Nanobody design against a Nocardia TetR family regulator

The target is a TetR family transcriptional regulator from Nocardia, possibly a single domain of it: MTGTETLSTELTAAERRAALRRLVVIFGLMNKMIELSAAGAPRQLAEHAAAARDLVGELVTDIARLP

The starting binder is a nanobody, numbered sequentially along its chain: EVQLVESGGGLVQAGDSLRLSCTASGRTSSTKSVAWFRQAPGKEREFVSVILWRLGSPDYADSVRGRFSISADSAKNTVYLQMNSLKPEDTAVYYCAVSRRYLFLAPFRPESYDHWGQGTQVTVSS

Predicted structure:
């Protein structure tokens, strides 16, 4: 990764794909939350919400650590 | 501590399949990402595949995409790597590794992983 010279904000193709896959997971969790809310399933809803929150938090952390 | 044990390696012919297993024990509750890396003699460790523990979302190095498949059985604390259409260039020691982070941007970097298994040898003859 050319970013080892360090202050680059450019993402490699692999980094872009990894980020997109994680974003797709977040989107899927949010869609499932809508379904679970309509179904009246509060425990499953809370589990999906916690997972989505944690994944978003890691996104923020990873972006903050970019050189 | 987390302990990781790989198994399922061996000697096979080109075109064959193998399934590797990585079983985690100890304090596994904080594990967020599980990956496979490989190291051929005289080369650096190379990313193979990653999965988000309990959430899925597999990803692969381009060199194995379409041939390898990663999956997880969280009830058994085990991650699998199904390796199909094996080639001589897949010959390496395969390691599993875990991270306490989802590794949003850099799942492919060895330094992102906190614990490593001892490795299992895969040898593919032509």
């Amino acid at each position: 990764m050319t970013g080892t010279e360090t202050l680059s904000t450019e993402l490699t193709a692999a980094e872009r794909r990894a980020a997109l896959r994680r974003l797709v997971v977040i989107f899927g969790l949010m869609n499932k939350m809508i379904e679970l809310s309509a179904a009246g399933a509060p425990r499953q809803l809370a589990e999906h919400a916690a997972a989505a929150r944690d994944l978003v938090g890691e996104l923020v952390t990873d972006i903050a650590r970019l050189p | 501590e987390v302990q990781l044990v790989e198994s399922g390696g061996g000697l096979v012919q080109a075109g064959d399949s193998l399934r590797l297993s990585c079983t985690a024990s100890g304090r596994t509750s904080s594990t967020k990402s599980v990956a496979w890396f490989r190291q051929a003699p005289g080369k650096e460790r190379e990313f193979v595949s990653v999965i988000l523990w309990r959430l899925g979302s597999p990803d692969y190095a381009d060199s194995v995409r379409g041939r390898f498949s990663i999956s997880a059985d969280s009830a058994k604390n085990t991650v699998y790597l199904q390796m199909n259409s094996l080639k001589p260039e897949d010959t390496a020691v395969y390691y599993c590794a875990v991270s306490r982070r989802y590794l949003f941007l850099a799942p492919f970097r060895p330094e992102s992983y906190d614990h490593w298994g001892q490795g299992t040898q895969v040898t593919v003859s032509s």

Every structure and binding effect described here is predicted by computation rather than measured.

1. With tyrosine in place of Arg100 and isoleucine in place of Phe104, both in the binder's CDR3, the variant is expected to bind on par with the starting design, our template. Either residue at 100 only grazes target Glu58. Ile104 keeps target Arg22 and Leu59 and adds Glu58, but no longer reaches Ala19, Ile26 or Leu55. Neither replacement is carried forward.

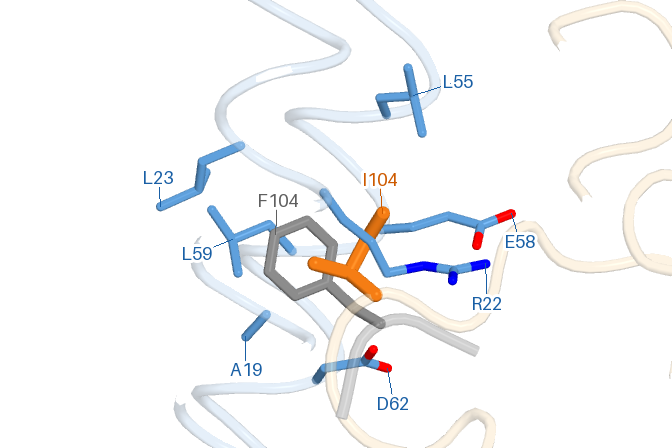
Isoleucine in place of Phe104 near target Arg22, Glu58 and Leu59, with the old side chain gray, the new one orange and target residues blue. Each close-up shows one of several predicted models, with close polar atoms joined by dashes; the text follows the consensus of the predictions, so the two can differ.

2. For leucine in place of Phe104 and valine in place of Phe108, predicted binding is lower. In the template, Phe104 lies against a largely hydrophobic helical patch, and Phe108 against target Ala14 and Glu15. The variant has no reliable modelled position on the target, so we cannot tell which smaller side chain is responsible.

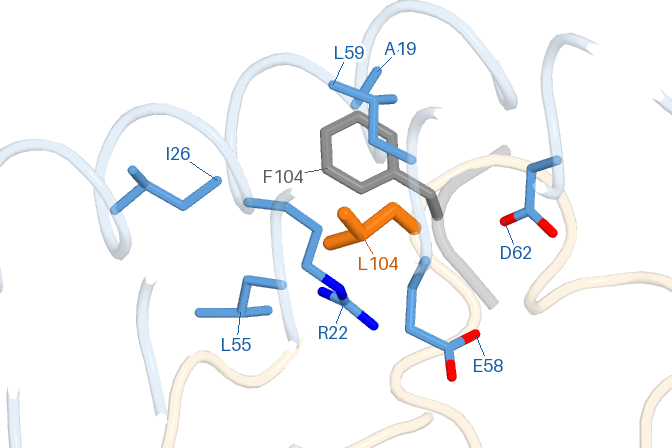
Leucine in place of Phe104, with target Arg22, Ile26, Leu55 and Leu59.

3. Proline in place of Arg101 and asparagine in place of Leu105, against the template: a large predicted advantage to the template. Arg101 forms a salt bridge with target Asp62, and Leu105 packs against target Leu11, Asp62 and Leu66. The variant cannot be placed with confidence. Proline may distort CDR3, and polar asparagine probably suits the leucines poorly.

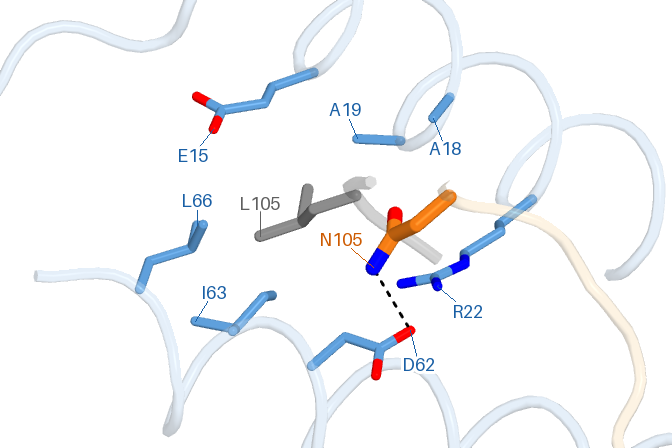
Asparagine in place of Leu105, with target Asp62, Ile63 and Leu66.

4. The variant with methionine in place of Phe104 is predicted to bind far more strongly, and it becomes the template. Met104 retains target Arg22, Ile26, Leu55 and Leu59 and the backbone hydrogen bond to Asp62, while trading Ala19 for Glu58. Binder Leu105 now also reaches target Leu59 and Ile63. A flexible, unbranched hydrophobic chain may fit between these helices better than a rigid ring or a branched chain.

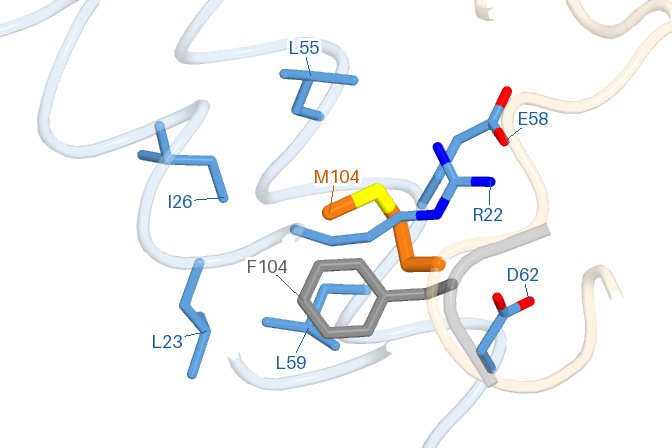
Methionine in place of Phe104, with target Arg22, Ile26, Leu55, Glu58 and Leu59.

5. For asparagine in place of Tyr102 and glycine in place of Ala106, both in CDR3, predicted binding is about steady. Asn102 gives up the ring's contact with target Asp54 but adds a hydrogen bond to Glu58. Gly106 loses target Leu7, while binder Arg109 gains a hydrogen bond to target Thr9. Gains and losses may cancel, and the template stays.

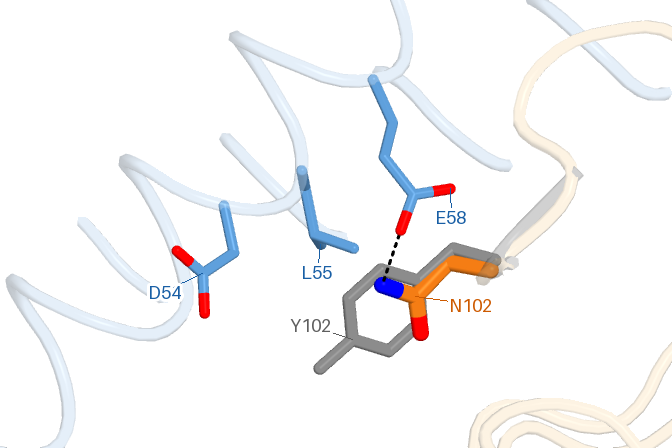
Asparagine in place of Tyr102, with target Asp54, Leu55 and Glu58.

6. Phenylalanine in place of the binder's Leu55, in CDR2, against the template: predicted advantage to the template. The leucine touches the target's own Leu55, and the ring adds Val25, Leu29 and Ala51. However, binder Met104 loses target Ile26, and binder Pro107 loses Arg22. Extra bulk in CDR2 may shift CDR3 out of its fit.

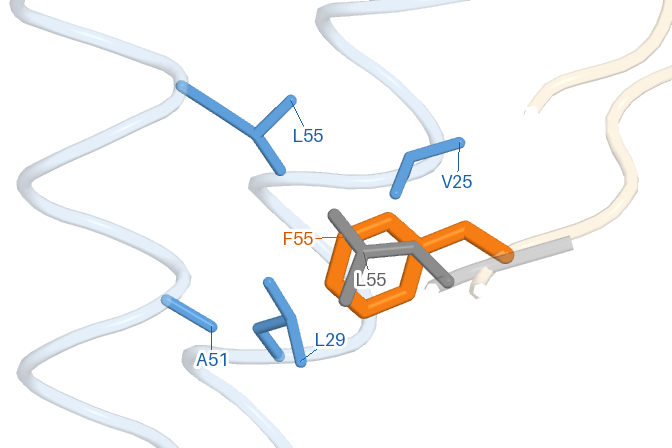
Phenylalanine in place of binder Leu55, with target Val25, Leu29, Ala51 and Leu55.

7. With glutamine in place of Arg101 and asparagine in place of Tyr102, the variant is predicted to bind more weakly than the template. Gln101 escapes the like charge of target Arg65 but gives up the salt bridge to target Asp62. Asn102 hydrogen-bonds to target Arg22 and Glu58, yet Met104 loses Ile26, and the binder's framework Asp62 loses its salt bridge to target Arg17.

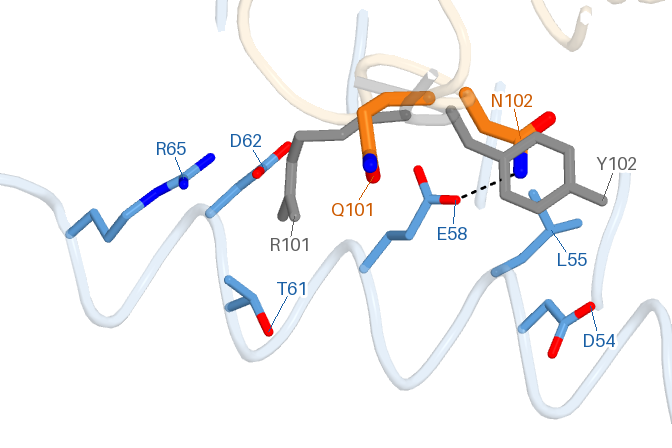
Glutamine in place of Arg101 and asparagine in place of Tyr102, with target Asp54, Glu58, Asp62 and Arg65.

8. For methionine in place of Ser57 in CDR2 and aspartate in place of Glu111 in CDR3, predicted binding is much lower. Ser57 rests against target Val25, whereas Glu111 only brushes target Ser8. Methionine might crowd the Val25 site, but no dependable complex emerges and the two effects cannot be separated.

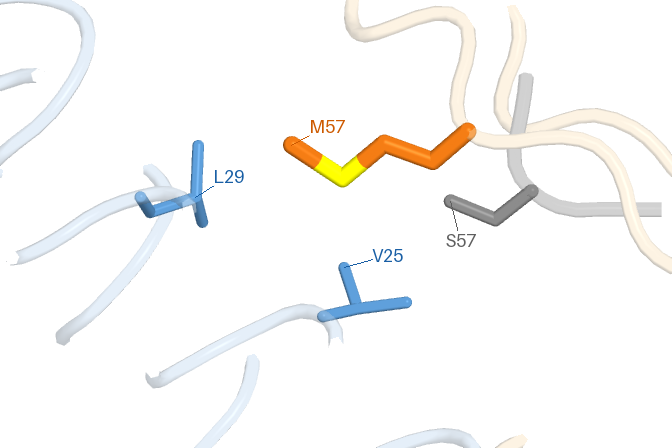
Methionine in place of Ser57, with target Val25 and Leu29.

9. Asparagine in place of Tyr102, alone, against the template: predicted advantage to the template. The amide again bonds to target Glu58 and leaves Asp54. As in variant 7, Met104 loses target Ile26 and the framework salt bridge to target Arg17 disappears. In this version of the loop, the added hydrogen bonding apparently does not repay those losses.

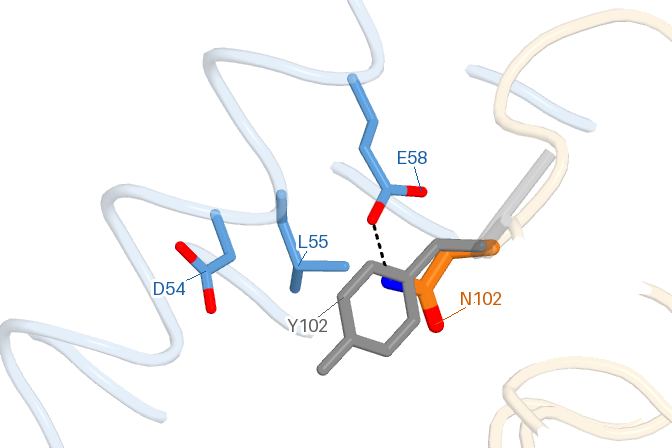
Asparagine in place of Tyr102, beside target Asp54, Leu55 and Glu58.

10. The variant with glutamine in place of Arg101 and glycine in place of Ala106 is expected to bind far more weakly. Gln101 still touches target Glu58, but Gly106 loses Leu7. Three salt bridges go: binder 101 to target Asp62, binder Asp62 to target Arg17, and binder Arg109 to target Glu15. Losing charge pairs so far apart suggests a general loosening of the interface.

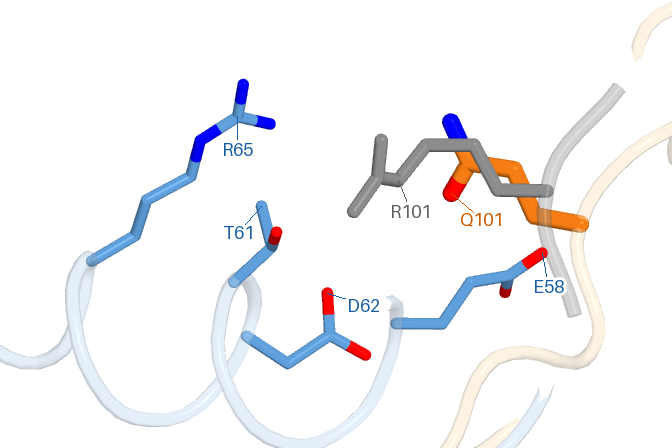
Glutamine in place of Arg101, with target Glu58, Thr61, Asp62 and Arg65.

11. For isoleucine in place of Thr31 in CDR1 and glutamine in place of Arg101, predicted binding is lower. Neither residue at 31 makes lasting contact with the target. Gln101 lacks the bridge to target Asp62 and hardly reaches Glu58, and Met104 again loses Ile26. Suspicion falls on glutamine in this template, though an indirect effect of Ile31 remains possible.

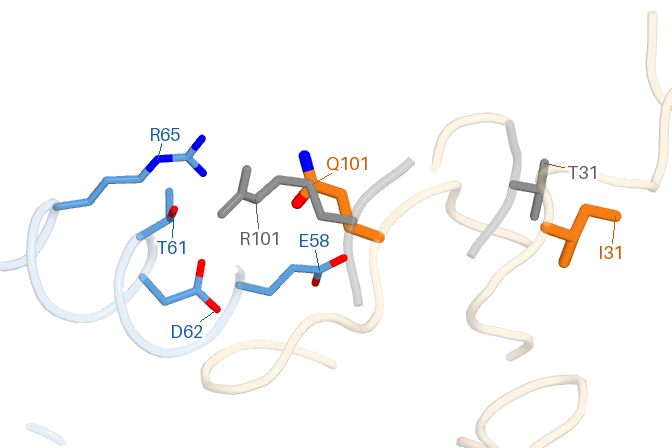
Isoleucine in place of Thr31 and glutamine in place of Arg101, with target Glu58, Asp62 and Arg65.

12. Aspartate in place of Leu52, in CDR2, against the template: a large predicted advantage to the template. Leu52 packs against target Arg22, and with aspartate the binder finds no convincing placement. An acid beside an arginine looks attractive, but arginine also has a hydrocarbon stem, which probably needs a nonpolar partner here.

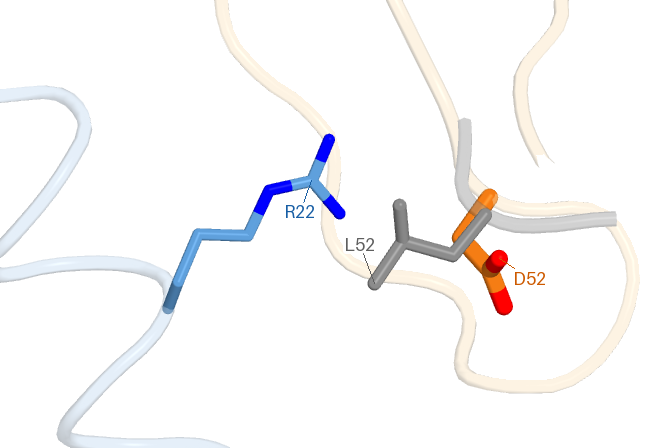
Aspartate in place of Leu52, with target Arg22.

13. With asparagine in place of Tyr102 and proline in place of Phe108, the variant is predicted to bind far more weakly. The template's rings cover target Asp54, Leu55 and Glu58 at one site and Ala14, Glu15 and Ala18 at the other. The variant's arrangement is uncertain. Since Asn102 alone costs less, proline probably adds harm, perhaps by constraining the loop.

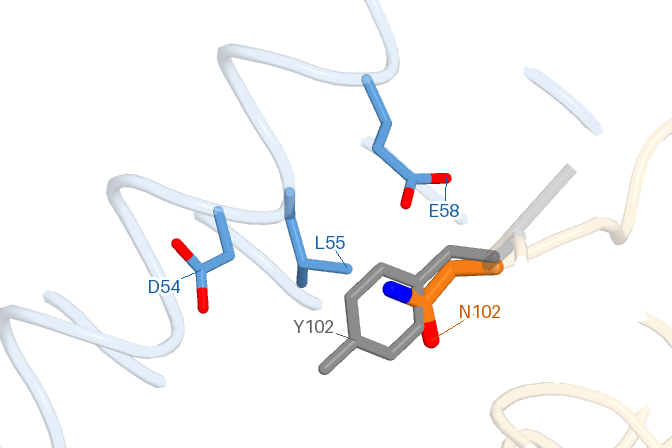
Asparagine in place of Tyr102, laid onto the template's pose, with target Asp54, Leu55 and Glu58.

14. For phenylalanine in place of Tyr102, predicted binding is lower. Only a hydroxyl is removed, and the ring keeps target Asp54, Leu55 and Glu58, along with the backbone hydrogen bond to Glu58. The contacts do not explain this result, although a polar group may be welcome between two acidic residues.

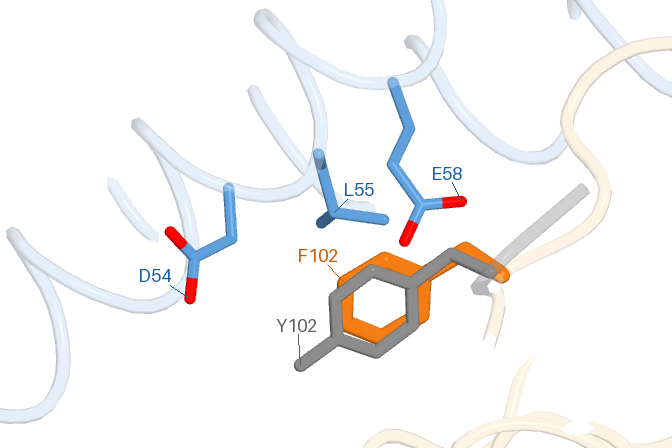
Phenylalanine in place of Tyr102, with target Asp54, Leu55 and Glu58.

15. Glycine in place of Ala106 and leucine in place of Phe108, against the template: predicted advantage to the variant, which becomes the template. Gly106 only skims target Leu7 and Asp62. Leu108 keeps target Ala14 and Glu15 but lets go of Ala18. Smaller residues may let the loop settle more comfortably, though this pair alone cannot show which matters.

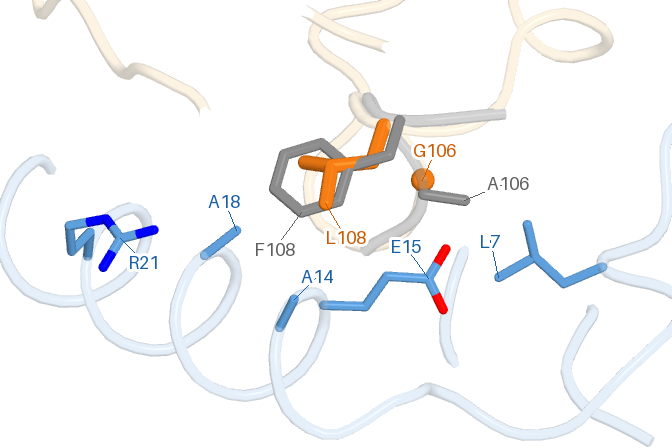
Glycine in place of Ala106 and leucine in place of Phe108, with target Leu7, Ala14, Glu15 and Ala18.

16. The variant with glutamine in place of Arg101 and isoleucine in place of Met104 is expected to bind more weakly. Gln101 forfeits the salt bridge to target Asp62. Ile104 gains target Leu23 but loses Ile26, Glu58 and the backbone hydrogen bond to Asp62, and binder Leu52 leaves target Arg22. Branched isoleucine may be a poorer fit than methionine, but glutamine could contribute too.

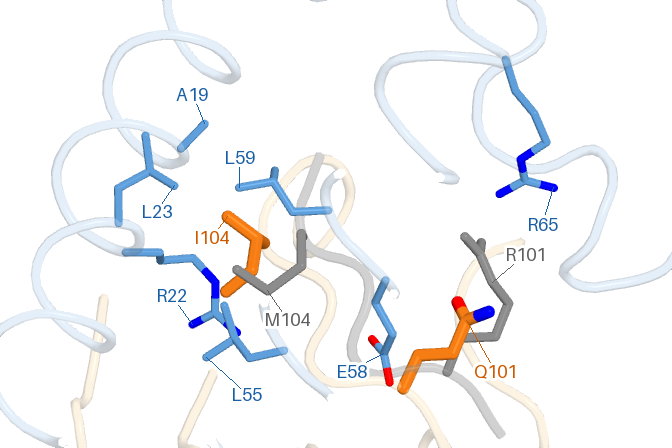
Glutamine in place of Arg101 and isoleucine in place of Met104, with target Arg22, Leu23, Leu55, Glu58 and Leu59.

17. For phenylalanine in place of Leu108, predicted binding is lower. The ring recovers target Ala18, while binder Ser57 loses target Val25. Because Gly106 stays, this reversal isolates a benefit of leucine at 108. A medium-sized side chain seems to suit the surface at target Ala14 and Glu15, even though it touches less.

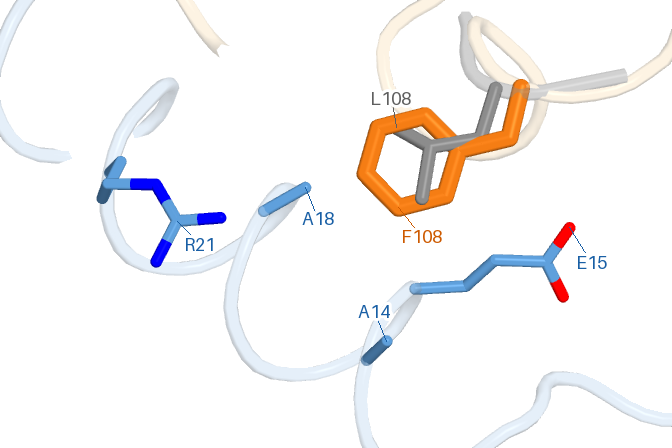
Phenylalanine in place of Leu108, with target Ala14, Glu15 and Ala18.

18. Glutamine in place of Arg101 and asparagine in place of Tyr102, against the template: predicted advantage to the variant, which is kept. Gln101 touches target Met1 and Glu58, giving up both the Asp62 bridge and the repulsion from Arg65. Asn102 trades target Asp54 for another hydrogen bond to Glu58. Binder Lys32 gains a salt bridge to target Glu58, Arg109 a hydrogen bond to Thr9, and Glu111 a contact with Thr6. The same pair fared worse in variant 7, so its value appears to depend on the loop carrying Gly106 and Leu108.

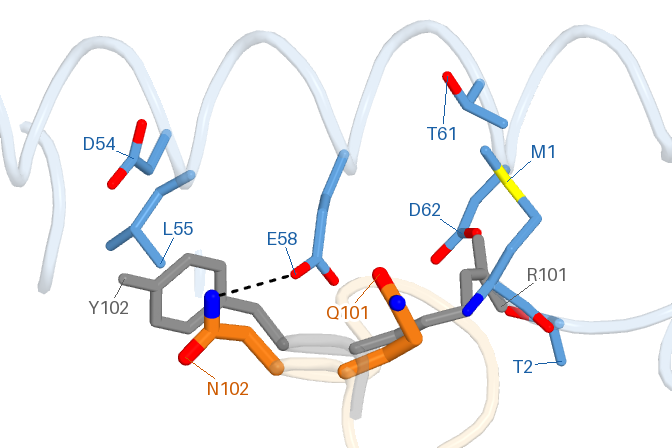
Glutamine in place of Arg101 and asparagine in place of Tyr102, with target Met1, Asp54, Glu58 and Asp62.

Variant 18 is the best design overall. It carries Gln101, Asn102, Met104, Gly106 and Leu108, has a confidently modelled interface, and is predicted to bind far better than the start: EVQLVESGGGLVQAGDSLRLSCTASGRTSSTKSVAWFRQAPGKEREFVSVILWRLGSPDYADSVRGRFSISADSAKNTVYLQMNSLKPEDTAVYYCAVSRQNLMLGPLRPESYDHWGQGTQVTVSS

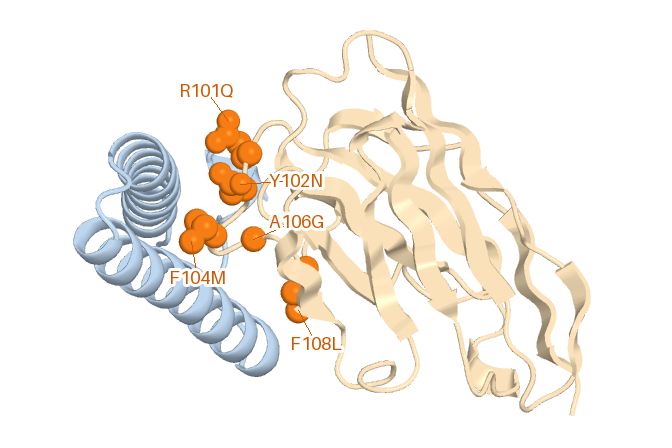
The final complex, with the target pale blue, the binder pale orange and side chains that differ from the start as orange spheres.

For this target, the predictions favor a hydrophobic core supplied by CDR3. Position 104 does best with flexible methionine against target Arg22, Ile26, Leu55 and Leu59. Beside it, Leu105 covers target Leu11, Leu59, Ile63 and Leu66, and both residues make backbone hydrogen bonds to target Asp62. Leucine is preferred to phenylalanine at 108, and in CDR2, Leu52 should stay nonpolar against target Arg22.

Around this core, the favored design pairs charges: binder Lys32 with target Glu58, binder Asp59 with target Arg21, binder Asp62 with target Arg17, and binder Arg109 with target Glu15. Amides at 101 and 102 suit the Glu58 region, but among the variants tried they improve predicted binding only as a pair alongside Gly106 and Leu108. In the earlier loop, arginine and tyrosine are the safer choices.

The predictions argue against aspartate at binder position 52 and phenylalanine at 55 or 102. Proline at 101 or 108, asparagine at 105, methionine at 57 and branched chains at 104 also warrant caution, though each is seen only with a second replacement. Extra contacts at one position are no guarantee of improvement when the rest of the interface shifts to make room.